# Substitutions in a nanobody against a nucleotidyltransferase family protein

The surface covered by this nanobody centred on a strand of the target, a nucleotidyltransferase family protein from Mycoplasmatota. The strand ran from Asp115 through Leu116 and Arg117 to Val118, with Thr123 and Pro125 nearby. Around it lay a helical patch at Ala33 and Ala34, a loop carrying Arg22 and Trp23, and another carrying Thr159 and His160.

Target sequence: MNNVMINTIEKVGKALNESKIRWAIGGSVLLQAAGFAVEPNDLDIIFETRDAEEALEVFEAIGAKHASDPSYHYQSYSFTEMMVGSVEVDLMAGLKIIKDRTPYQYPFDETTPIDLRVIGDVTVPFMSLDDWLVLYFLMPGKVWKAKLIADQFKKTGATHPGRIDQLIHLMGIDLEKAEAIRELLK

Starting nanobody: DVQLVESGGGLVQPGGSLRLSCAASGDDFSHSVMGWYRQAPGKQRELVATIDAFGITNYADSVKGRFTISRDNAKNTVYLQMNSLRPEDTAVYYCNAIVAGRSFKFRDYWGQGTLVTVSS

A model of the two together, with the target as the first chain:
Amino acid sequence: MNNVMINTIEKVGKALNESKIRWAIGGSVLLQAAGFAVEPNDLDIIFETRDAEEALEVFEAIGAKHASDPSYHYQSYSFTEMMVGSVEVDLMAGLKIIKDRTPYQYPFDETTPIDLRVIGDVTVPFMSLDDWLVLYFLMPGKVWKAKLIADQFKKTGATHPGRIDQLIHLMGIDLEKAEAIRELLK
Amino acid sequence: DVQLVESGGGLVQPGGSLRLSCAASGDDFSHSVMGWYRQAPGKQRELVATIDAFGITNYADSVKGRFTISRDNAKNTVYLQMNSLRPEDTAVYYCNAIVAGRSFKFRDYWGQGTLVTVSS
């Protein structure tokens, strides 16, 4: 992980940890933190949907600027691109993925598994590789990342045993897709 | 109830070795940050080593190359292997765990400490 990303995570993590917002890092930064050979361009952060406005206030207070047109808001989902220095941070209050014209809502709440890491001088929460296996499977063009995680789990076991099946149920993933996800792990 | 219990402290000669253990109970700590801190008489508690949920370790400069932190998640236990001990390593060693609570704040748990004395 390069120094610019580390410094950004320290700044963002310090501010978010001082707030009352539940948050976690996902995406390619999670993969890199877990030892996969990927180079993140963005910092992906998830929040509970109800915290969308407060998250924006936290980021604005540390000098973040909107990186694109105003954020998209939908009943249970918002997505805002912010710049913190030279790093684009994707603020996801909720996460929804469209696959085969079906919307899949990722539930982020107090039951979501979290892995803690120290980055620089700050303890930060990461989303689980288990959840991102399912999320990448659903994302167009990202199944190869789901496969990377699955191949690792064949060697090491799942990080949160039983979580993939739980998430398949919670997200309403149909039997065909559920079988395809499980086939990656065989 | 969460408990952290250190063991393995004692009296050792300079250049000797000790292995500290910290047995955790009351929760699964495999997804937390665990670490060792120490406090010499009249001094502030200082970081010795940490190990995170991803297995990444950090060490204070004063112990790099001599101390090794490790964890056994199946036993819910963290270890500190201390080699090439010096009189300045004399301190009470504390196990620490940082856990993500169900609220929006992290929680620190501390053990009661184990005394390490390095003396001829």
């Amino acid at each position: 992980m390069n120094n610019v990303m580390i410094n950004t995570i320290e700044k963002v993590g310090k501010a978010l940890n001082e707030s009352k917002i539940r948050w976690a890092i996902g995406g390619s930064v999670l993969l890199q933190a877990a030892g996969f050979a990927v180079e993140p361009n963005d910092l992906d952060i998830i929040f509970e949907t109800r915290d969308a406005e407060e998250a924006l206030e936290v980021f604005e207070a540390i000098g973040a600027k909107h990186a694109s047109d105003p954020s998209y808001h939908y009943q249970s989902y918002s997505f805002t691109e912010m710049m913190v220095g030279s790093v684009e941070v994707d603020l996801m209050a909720g996460l929804k993925i469209i696959k085969d014209r079906t919307p899949y809502q990722y539930p982020f709440d107090e039951t979501t598994p979290i892995d803690l890491r120290v980055i620089g001088d700050v303890t930060v929460p990461f989303m689980s590789l288990d959840d991102w296996l399912v999320l990448y499977f659903l994302m167009p063009g990202k199944v190869w990342k789901a496969k990377l995680i699955a191949d690792q789990f064949k060697k090491t076991g799942a990080t949160h045993p039983g979580r993939i099946d739980q998430l398949i149920h919670l997200m309403g993933i149909d039997l065909e897709k559920a079988e395809a996800i499980r086939e990656l792990l065989k | 109830d969460v408990q952290l219990v250190e063991s393995g402290g004692g009296l050792v000669q300079p250049g000797g070795s000790l292995r500290l253990s910290c047995a955790a109970s009351g929760d699964d700590f495999s997804h937390s940050v665990m670490g060792w801190y120490r406090q010499a008489p009249g001094k502030q508690r200082e970081l010795v080593a940490t190990i995170d949920a991803f297995g990444i370790t950090n060490y204070a400069d004063s112990v790099k190359g001599r101390f090794t932190i490790s964890r056994d998640n199946a036993k819910n236990t963290v270890y500190l292997q201390m080699n090439s001990l010096r009189p300045e390593d004399t301190a009470v060693y504390y196990c620490n765990a940082i856990v993500a609570g169900r609220s929006f704040k992290f929680r620190d748990y501390w053990g009661q400490g184990t005394l390490v004395t390095v003396s001829s």

All structures and binding changes described here were computed, not measured. Residues are numbered sequentially along each chain, without an antibody numbering scheme. Each round was compared with the parent sequence, the best design up to that point.

## Round 1: Phe54Val

The binder's Phe54, in CDR2, lay against target residues Leu30, Ala33, Ala34, Asp115, Arg117 and Phe126. With valine in its place, the binder was predicted to fall far short of the parent sequence. No reliable bound arrangement emerged, perhaps because valine could not span the patch that the ring had covered.

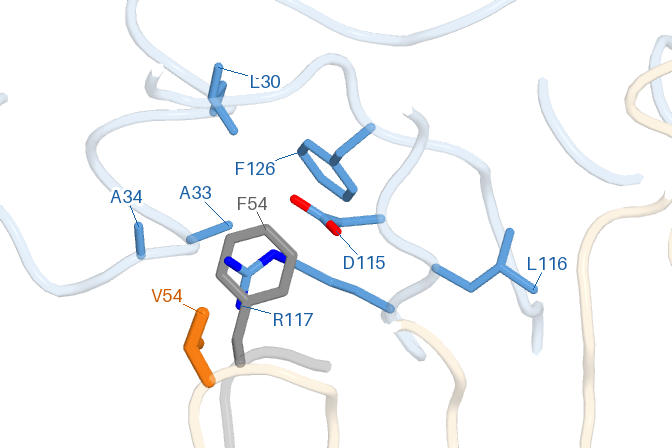
Phe54Val near target Ala33, Ala34 and Arg117, with the old side chain gray, the new one orange and target residues blue. Here and below, any dashes link polar atoms that lie close in one sampled model; the text goes by what most predictions agree on, which may be fewer bonds.

## Round 2: Ala53Ile + Ile56Glu

In CDR2, Ala53 touched the target's Asp115 and shared a backbone hydrogen bond with Leu116, while Ile56 rested on Arg117. The variant was expected to bind much less tightly, and its position on the target was uncertain. Either crowding at 53 or the loss of nonpolar contact at 56 could have been responsible.

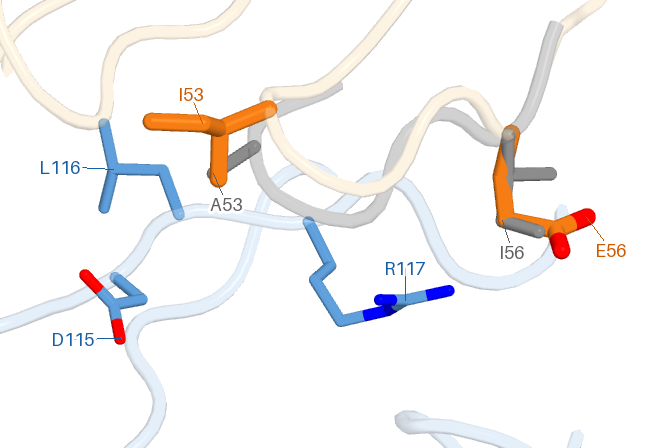
Ala53Ile + Ile56Glu beside target Asp115, Leu116 and Arg117.

## Round 3: Asp52Ser

Asp52 of CDR2 formed a salt bridge with the target's Arg117. Serine seemed to help predicted binding, and the variant became the parent sequence.

Ser52 hydrogen-bonded to Asp115, a partner that aspartate would have repelled, which probably outweighed the lost salt bridge. The interface also shifted. The binder's Thr50 met Val118 and its Phe54 reached Thr159 and His160, while its His31 lost hydrogen bonds to Asp115 and Leu116.

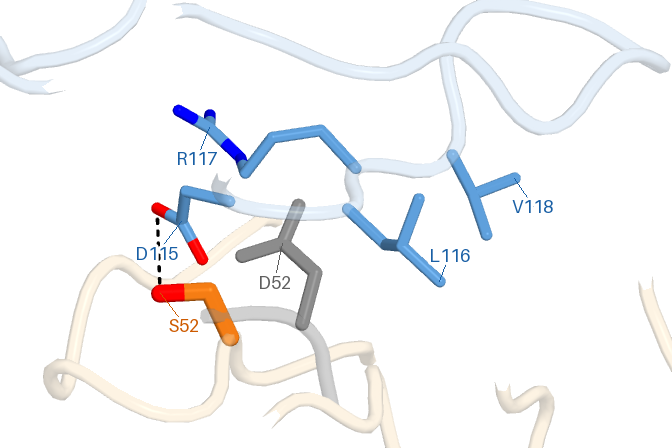
Asp52Ser beside target Asp115 and Arg117.

## Round 4: Ile56Phe + Phe106Leu

Ile56 now touched the target's Ala34 and Arg117, and Phe106 of CDR3 touched Asn17, Leu116, Thr123 and Pro125. The variant showed better predicted binding, and both substitutions were carried forward.

Phe56 kept the same partners, and an aromatic face can suit the flat end of an arginine. Leu106 retained Leu116 and Thr123. Elsewhere, the binder's Ala53 gained a backbone hydrogen bond to Asp115, and its Phe54 reached Pro113 and Ile114. Neither substitution could be credited alone.

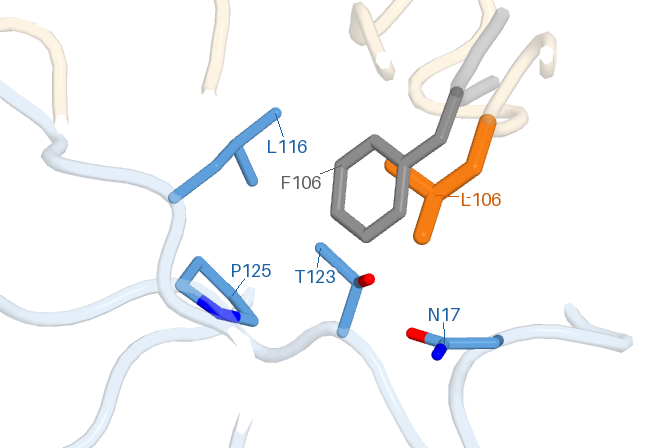
Phe106Leu near target Asn17, Leu116, Thr123 and Pro125.

## Round 5: Phe104Ile

Phe104 of CDR3 nestled against the target's Arg22, Trp23 and Pro125. The isoleucine variant bound far worse in the prediction.

Ile104 met Lys20, Ile21 and Arg22, leaving Trp23 and Pro125, and the contacts just gained by Ala53 and Phe54 disappeared. A flat ring apparently suited the tryptophan and proline better than a branched chain did.

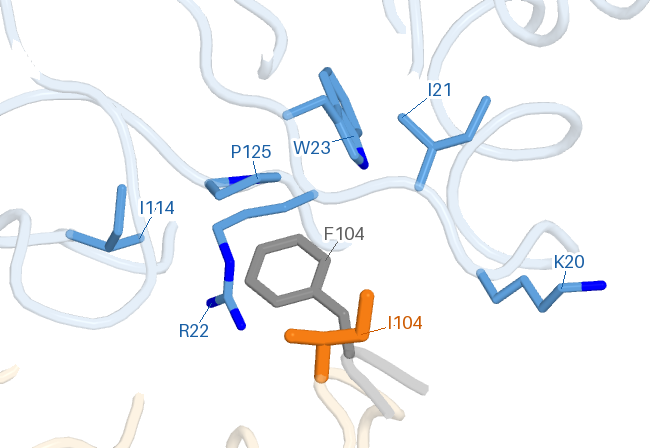
Phe104Ile among target Lys20, Ile21, Arg22, Trp23 and Pro125.

## Round 6: Ile98Trp + Phe104Gln

Ile98 of CDR3 contacted the target's Thr123, and Phe104 lay against Arg22, Trp23 and Pro125. When these substitutions entered the parent sequence, predicted binding was greatly weakened and no dependable complex was found. Losing the ring at 104 may have been enough, although tryptophan could also have crowded Thr123.

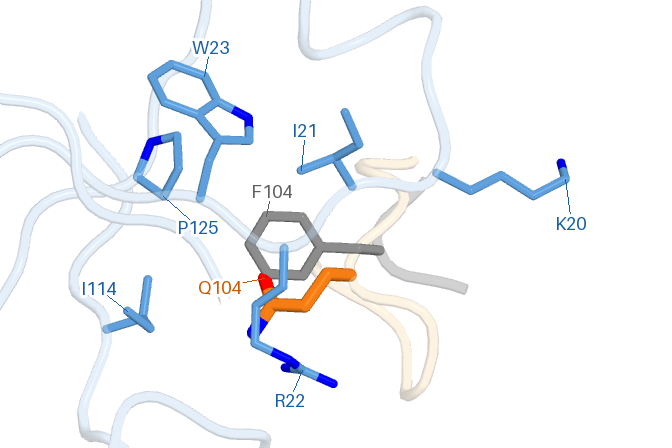
Phe104Gln near target Arg22, Trp23 and Pro125.

## Round 7: Thr50Met + Ile98Leu

The binder's Thr50 leaned on the target's Val118, and Ile98 on Thr123. With both replaced, the binder was expected to underperform the parent sequence badly, and it could not be placed with confidence. Both original side chains branch close to the backbone, a shape that may have mattered at either site.

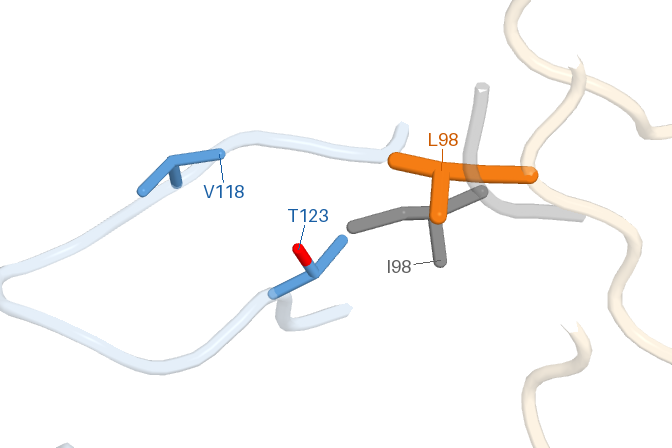
Ile98Leu near target Val118 and Thr123.

## Round 8: His31Leu + Phe56Pro

His31 of CDR1 only grazed the target's Leu116, whereas Phe56 rested on Ala34 and Arg117. The variant was predicted to bind much less tightly, with no convincing docked structure. Proline, which removed the aromatic ring and constrained the backbone, was the likelier cause, though its effect was not isolated.

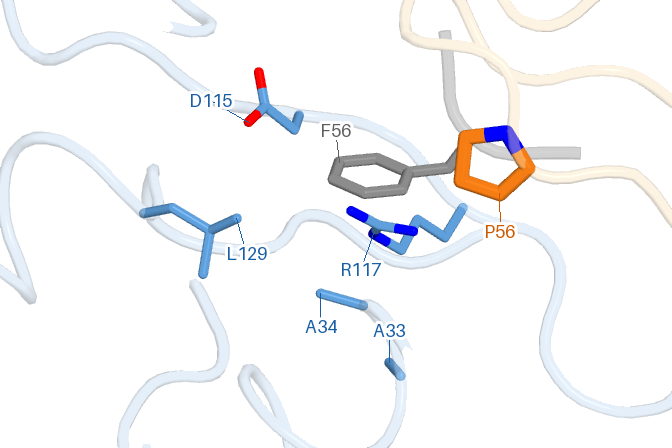
Phe56Pro near target Ala34 and Arg117.

## Round 9: Ser52Gly + Arg102Lys

Ser52 hydrogen-bonded to the target's Asp115, and Arg102 of CDR3 brushed Arg22. Together the substitutions appeared to hurt predicted binding severely.

Lys102 made a backbone hydrogen bond to Arg22, but Gly52 merely skimmed Leu116. The binder's Ala53 lost its bond to Asp115, and Phe54 left Pro113 and Ile114. The missing serine hydroxyl was a plausible, unproven cause.

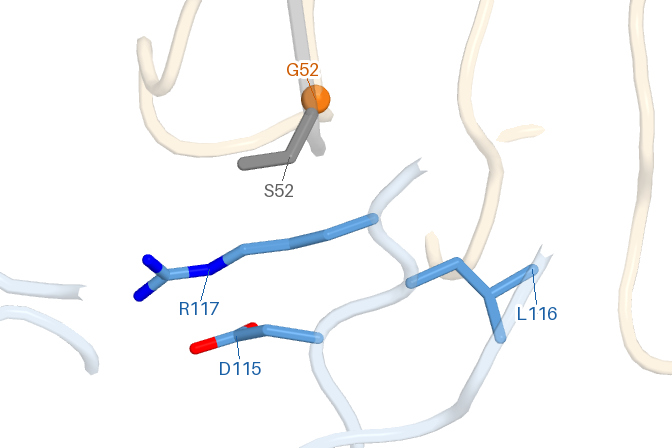
Ser52Gly beside target Asp115 and Leu116.

## Round 10: Ile98Val

This substitution removed one carbon from a side chain that touched the target's Thr123. The variant showed poorer predicted binding.

Val98 still reached Thr123, so its own contacts did not explain the result. The same contacts of Ala53 and Phe54 were lost again, suggesting a small shift in how the binder sat.

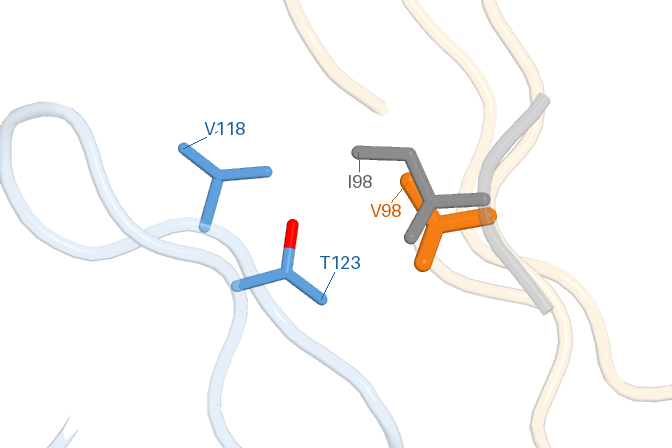
Ile98Val near target Val118 and Thr123.

## Round 11: Ser52Leu + Leu106Gly

Ser52 supplied its hydrogen bond to the target's Asp115, while Leu106 covered Leu116 and Thr123. The variant bound far worse by computation and had no trustworthy orientation. Leucine offered no hydroxyl and glycine no side chain, so either loss could have contributed.

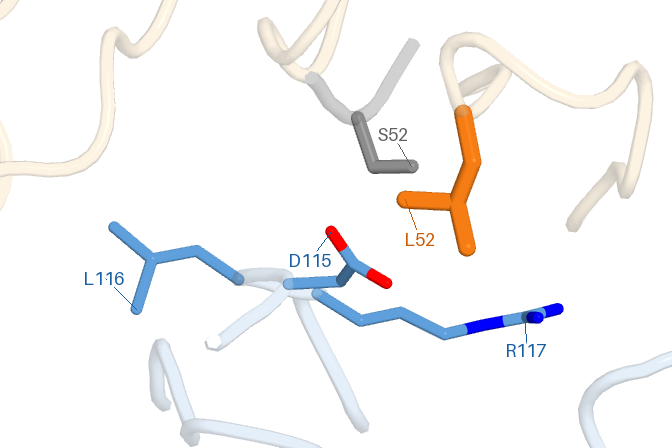
Ser52Leu beside target Asp115, Leu116 and Arg117.

## Round 12: Val33Gln

Val33 of CDR1 sat against the target's Leu116 and Val118. When glutamine was introduced, predicted binding dropped sharply.

Gln33 still touched Leu116 and hydrogen-bonded to the Val118 backbone, and the binder's Phe104 gained Ile114. However, Phe54 lost Pro113, Ile114 and its backbone bond to Asp115. A polar amide probably fitted this hydrophobic spot poorly.

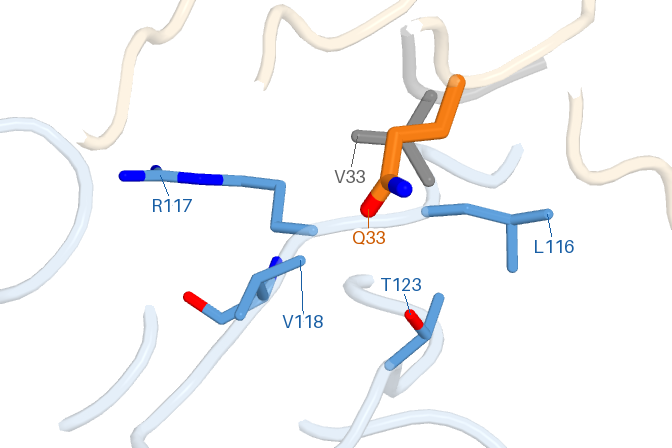
Val33Gln beside target Leu116 and Val118.

## Round 13: Val33Leu + Phe54Val

Val33 contacted the target's Leu116 and Val118. Phe54 by now lay against Pro113, Ile114, Asp115, Ser128 and Thr159, with a backbone hydrogen bond to Asp115. With both substitutions, the binder was predicted to outbind the parent sequence, and the variant took its place.

Leu33 lay along Leu116 and Arg117, while Val54 kept the backbone bond and touched Asp115 and Thr159. Phe54Val had fared very badly in round 1, but position 54 had since left the Ala33 and Ala34 patch, which may have made its ring dispensable. Leu33 might also have compensated, as the two effects were not separated.

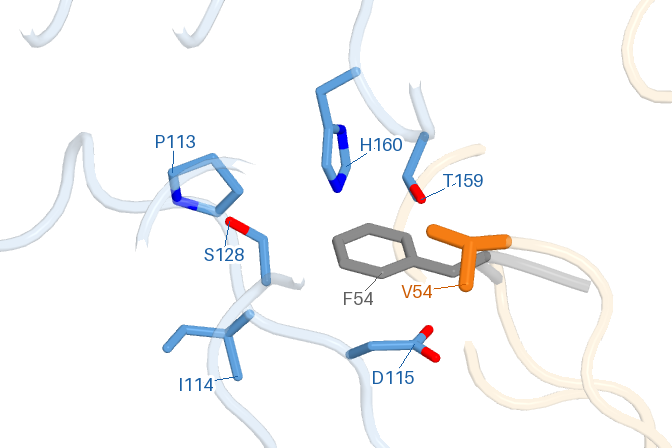
Phe54Val near target Ile114, Asp115 and Thr159.

## Round 14: Leu33Thr

Leu33 lay along the target's Leu116 and Arg117. The threonine variant was expected to bind less tightly than the parent sequence.

Thr33 touched Leu116 and hydrogen-bonded to its backbone, but it no longer reached Arg117, and the binder's Val54 lost its bond to Asp115. As with glutamine, a new hydrogen bond apparently could not replace nonpolar contact.

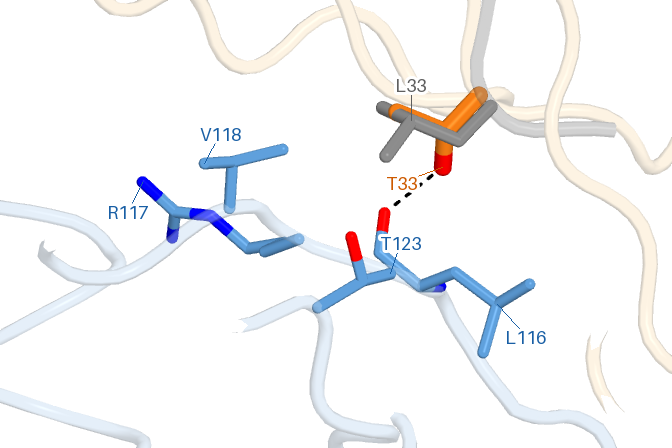
Leu33Thr beside target Leu116 and Arg117.

## Round 15: Phe56Asp

The ring of Phe56 rested on the target's Ala34 and Arg117. Aspartate seemed to harm predicted binding greatly, leaving no credible bound structure. Although it could in principle pair with Arg117, this site apparently needed a broad nonpolar surface, consistent with the variants carrying glutamate or proline there.

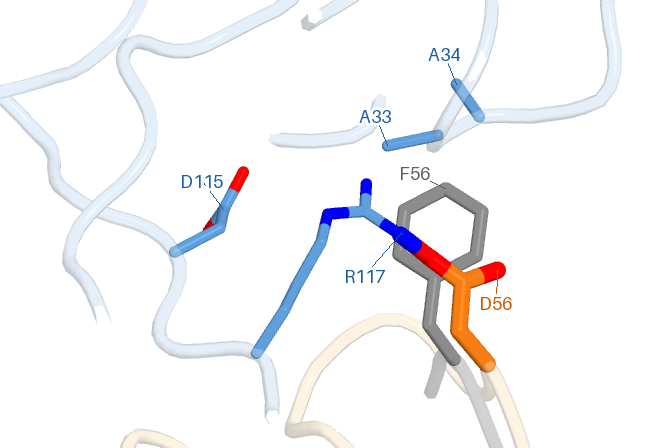
Phe56Asp near target Ala34 and Arg117.

## What the target asked of a binder

The best design came from round 13 and carried Val33Leu + Asp52Ser + Phe54Val + Ile56Phe + Phe106Leu. It was predicted to bind far better than the starting nanobody, with a confidently modelled interface.

Final nanobody: DVQLVESGGGLVQPGGSLRLSCAASGDDFSHSLMGWYRQAPGKQRELVATISAVGFTNYADSVKGRFTISRDNAKNTVYLQMNSLRPEDTAVYYCNAIVAGRSFKLRDYWGQGTLVTVSS

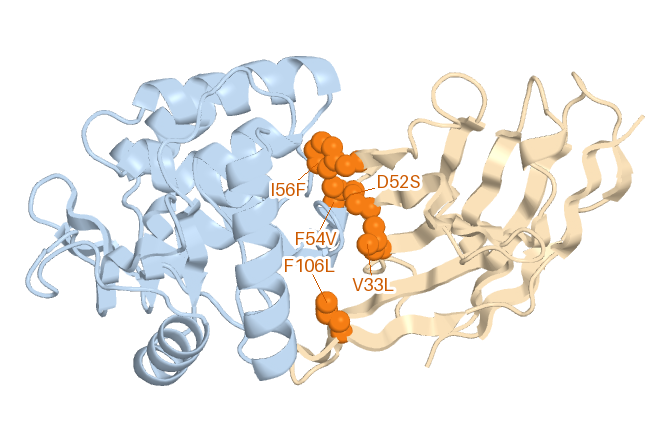
The final complex, with the target pale blue, the binder pale orange and side chains that differ from the start as orange spheres.

The predictions favored hydrogen bonds to the target's Asp115, made by the binder's Ser52 and the backbone at 53 and 54, surrounded by nonpolar contacts. These came from leucine at 33 against Leu116 and Arg117, phenylalanine at 56 against Ala34 and Arg117, isoleucine at 98 against Thr123, and leucine at 106 against Leu116 and Thr123. Phenylalanine at 104 covered Arg22, Trp23, Ile114 and Pro125. The binder's Lys105 remained close to the target's like-charged Lys20, a pairing that no round examined.

The predictions disfavored polar side chains at 33, acidic ones at 52 or 56, loss of the ring at 104, and even slight trimming at 98. Position 54 depended on context, and valine was favored there only alongside the other substitutions of the final design.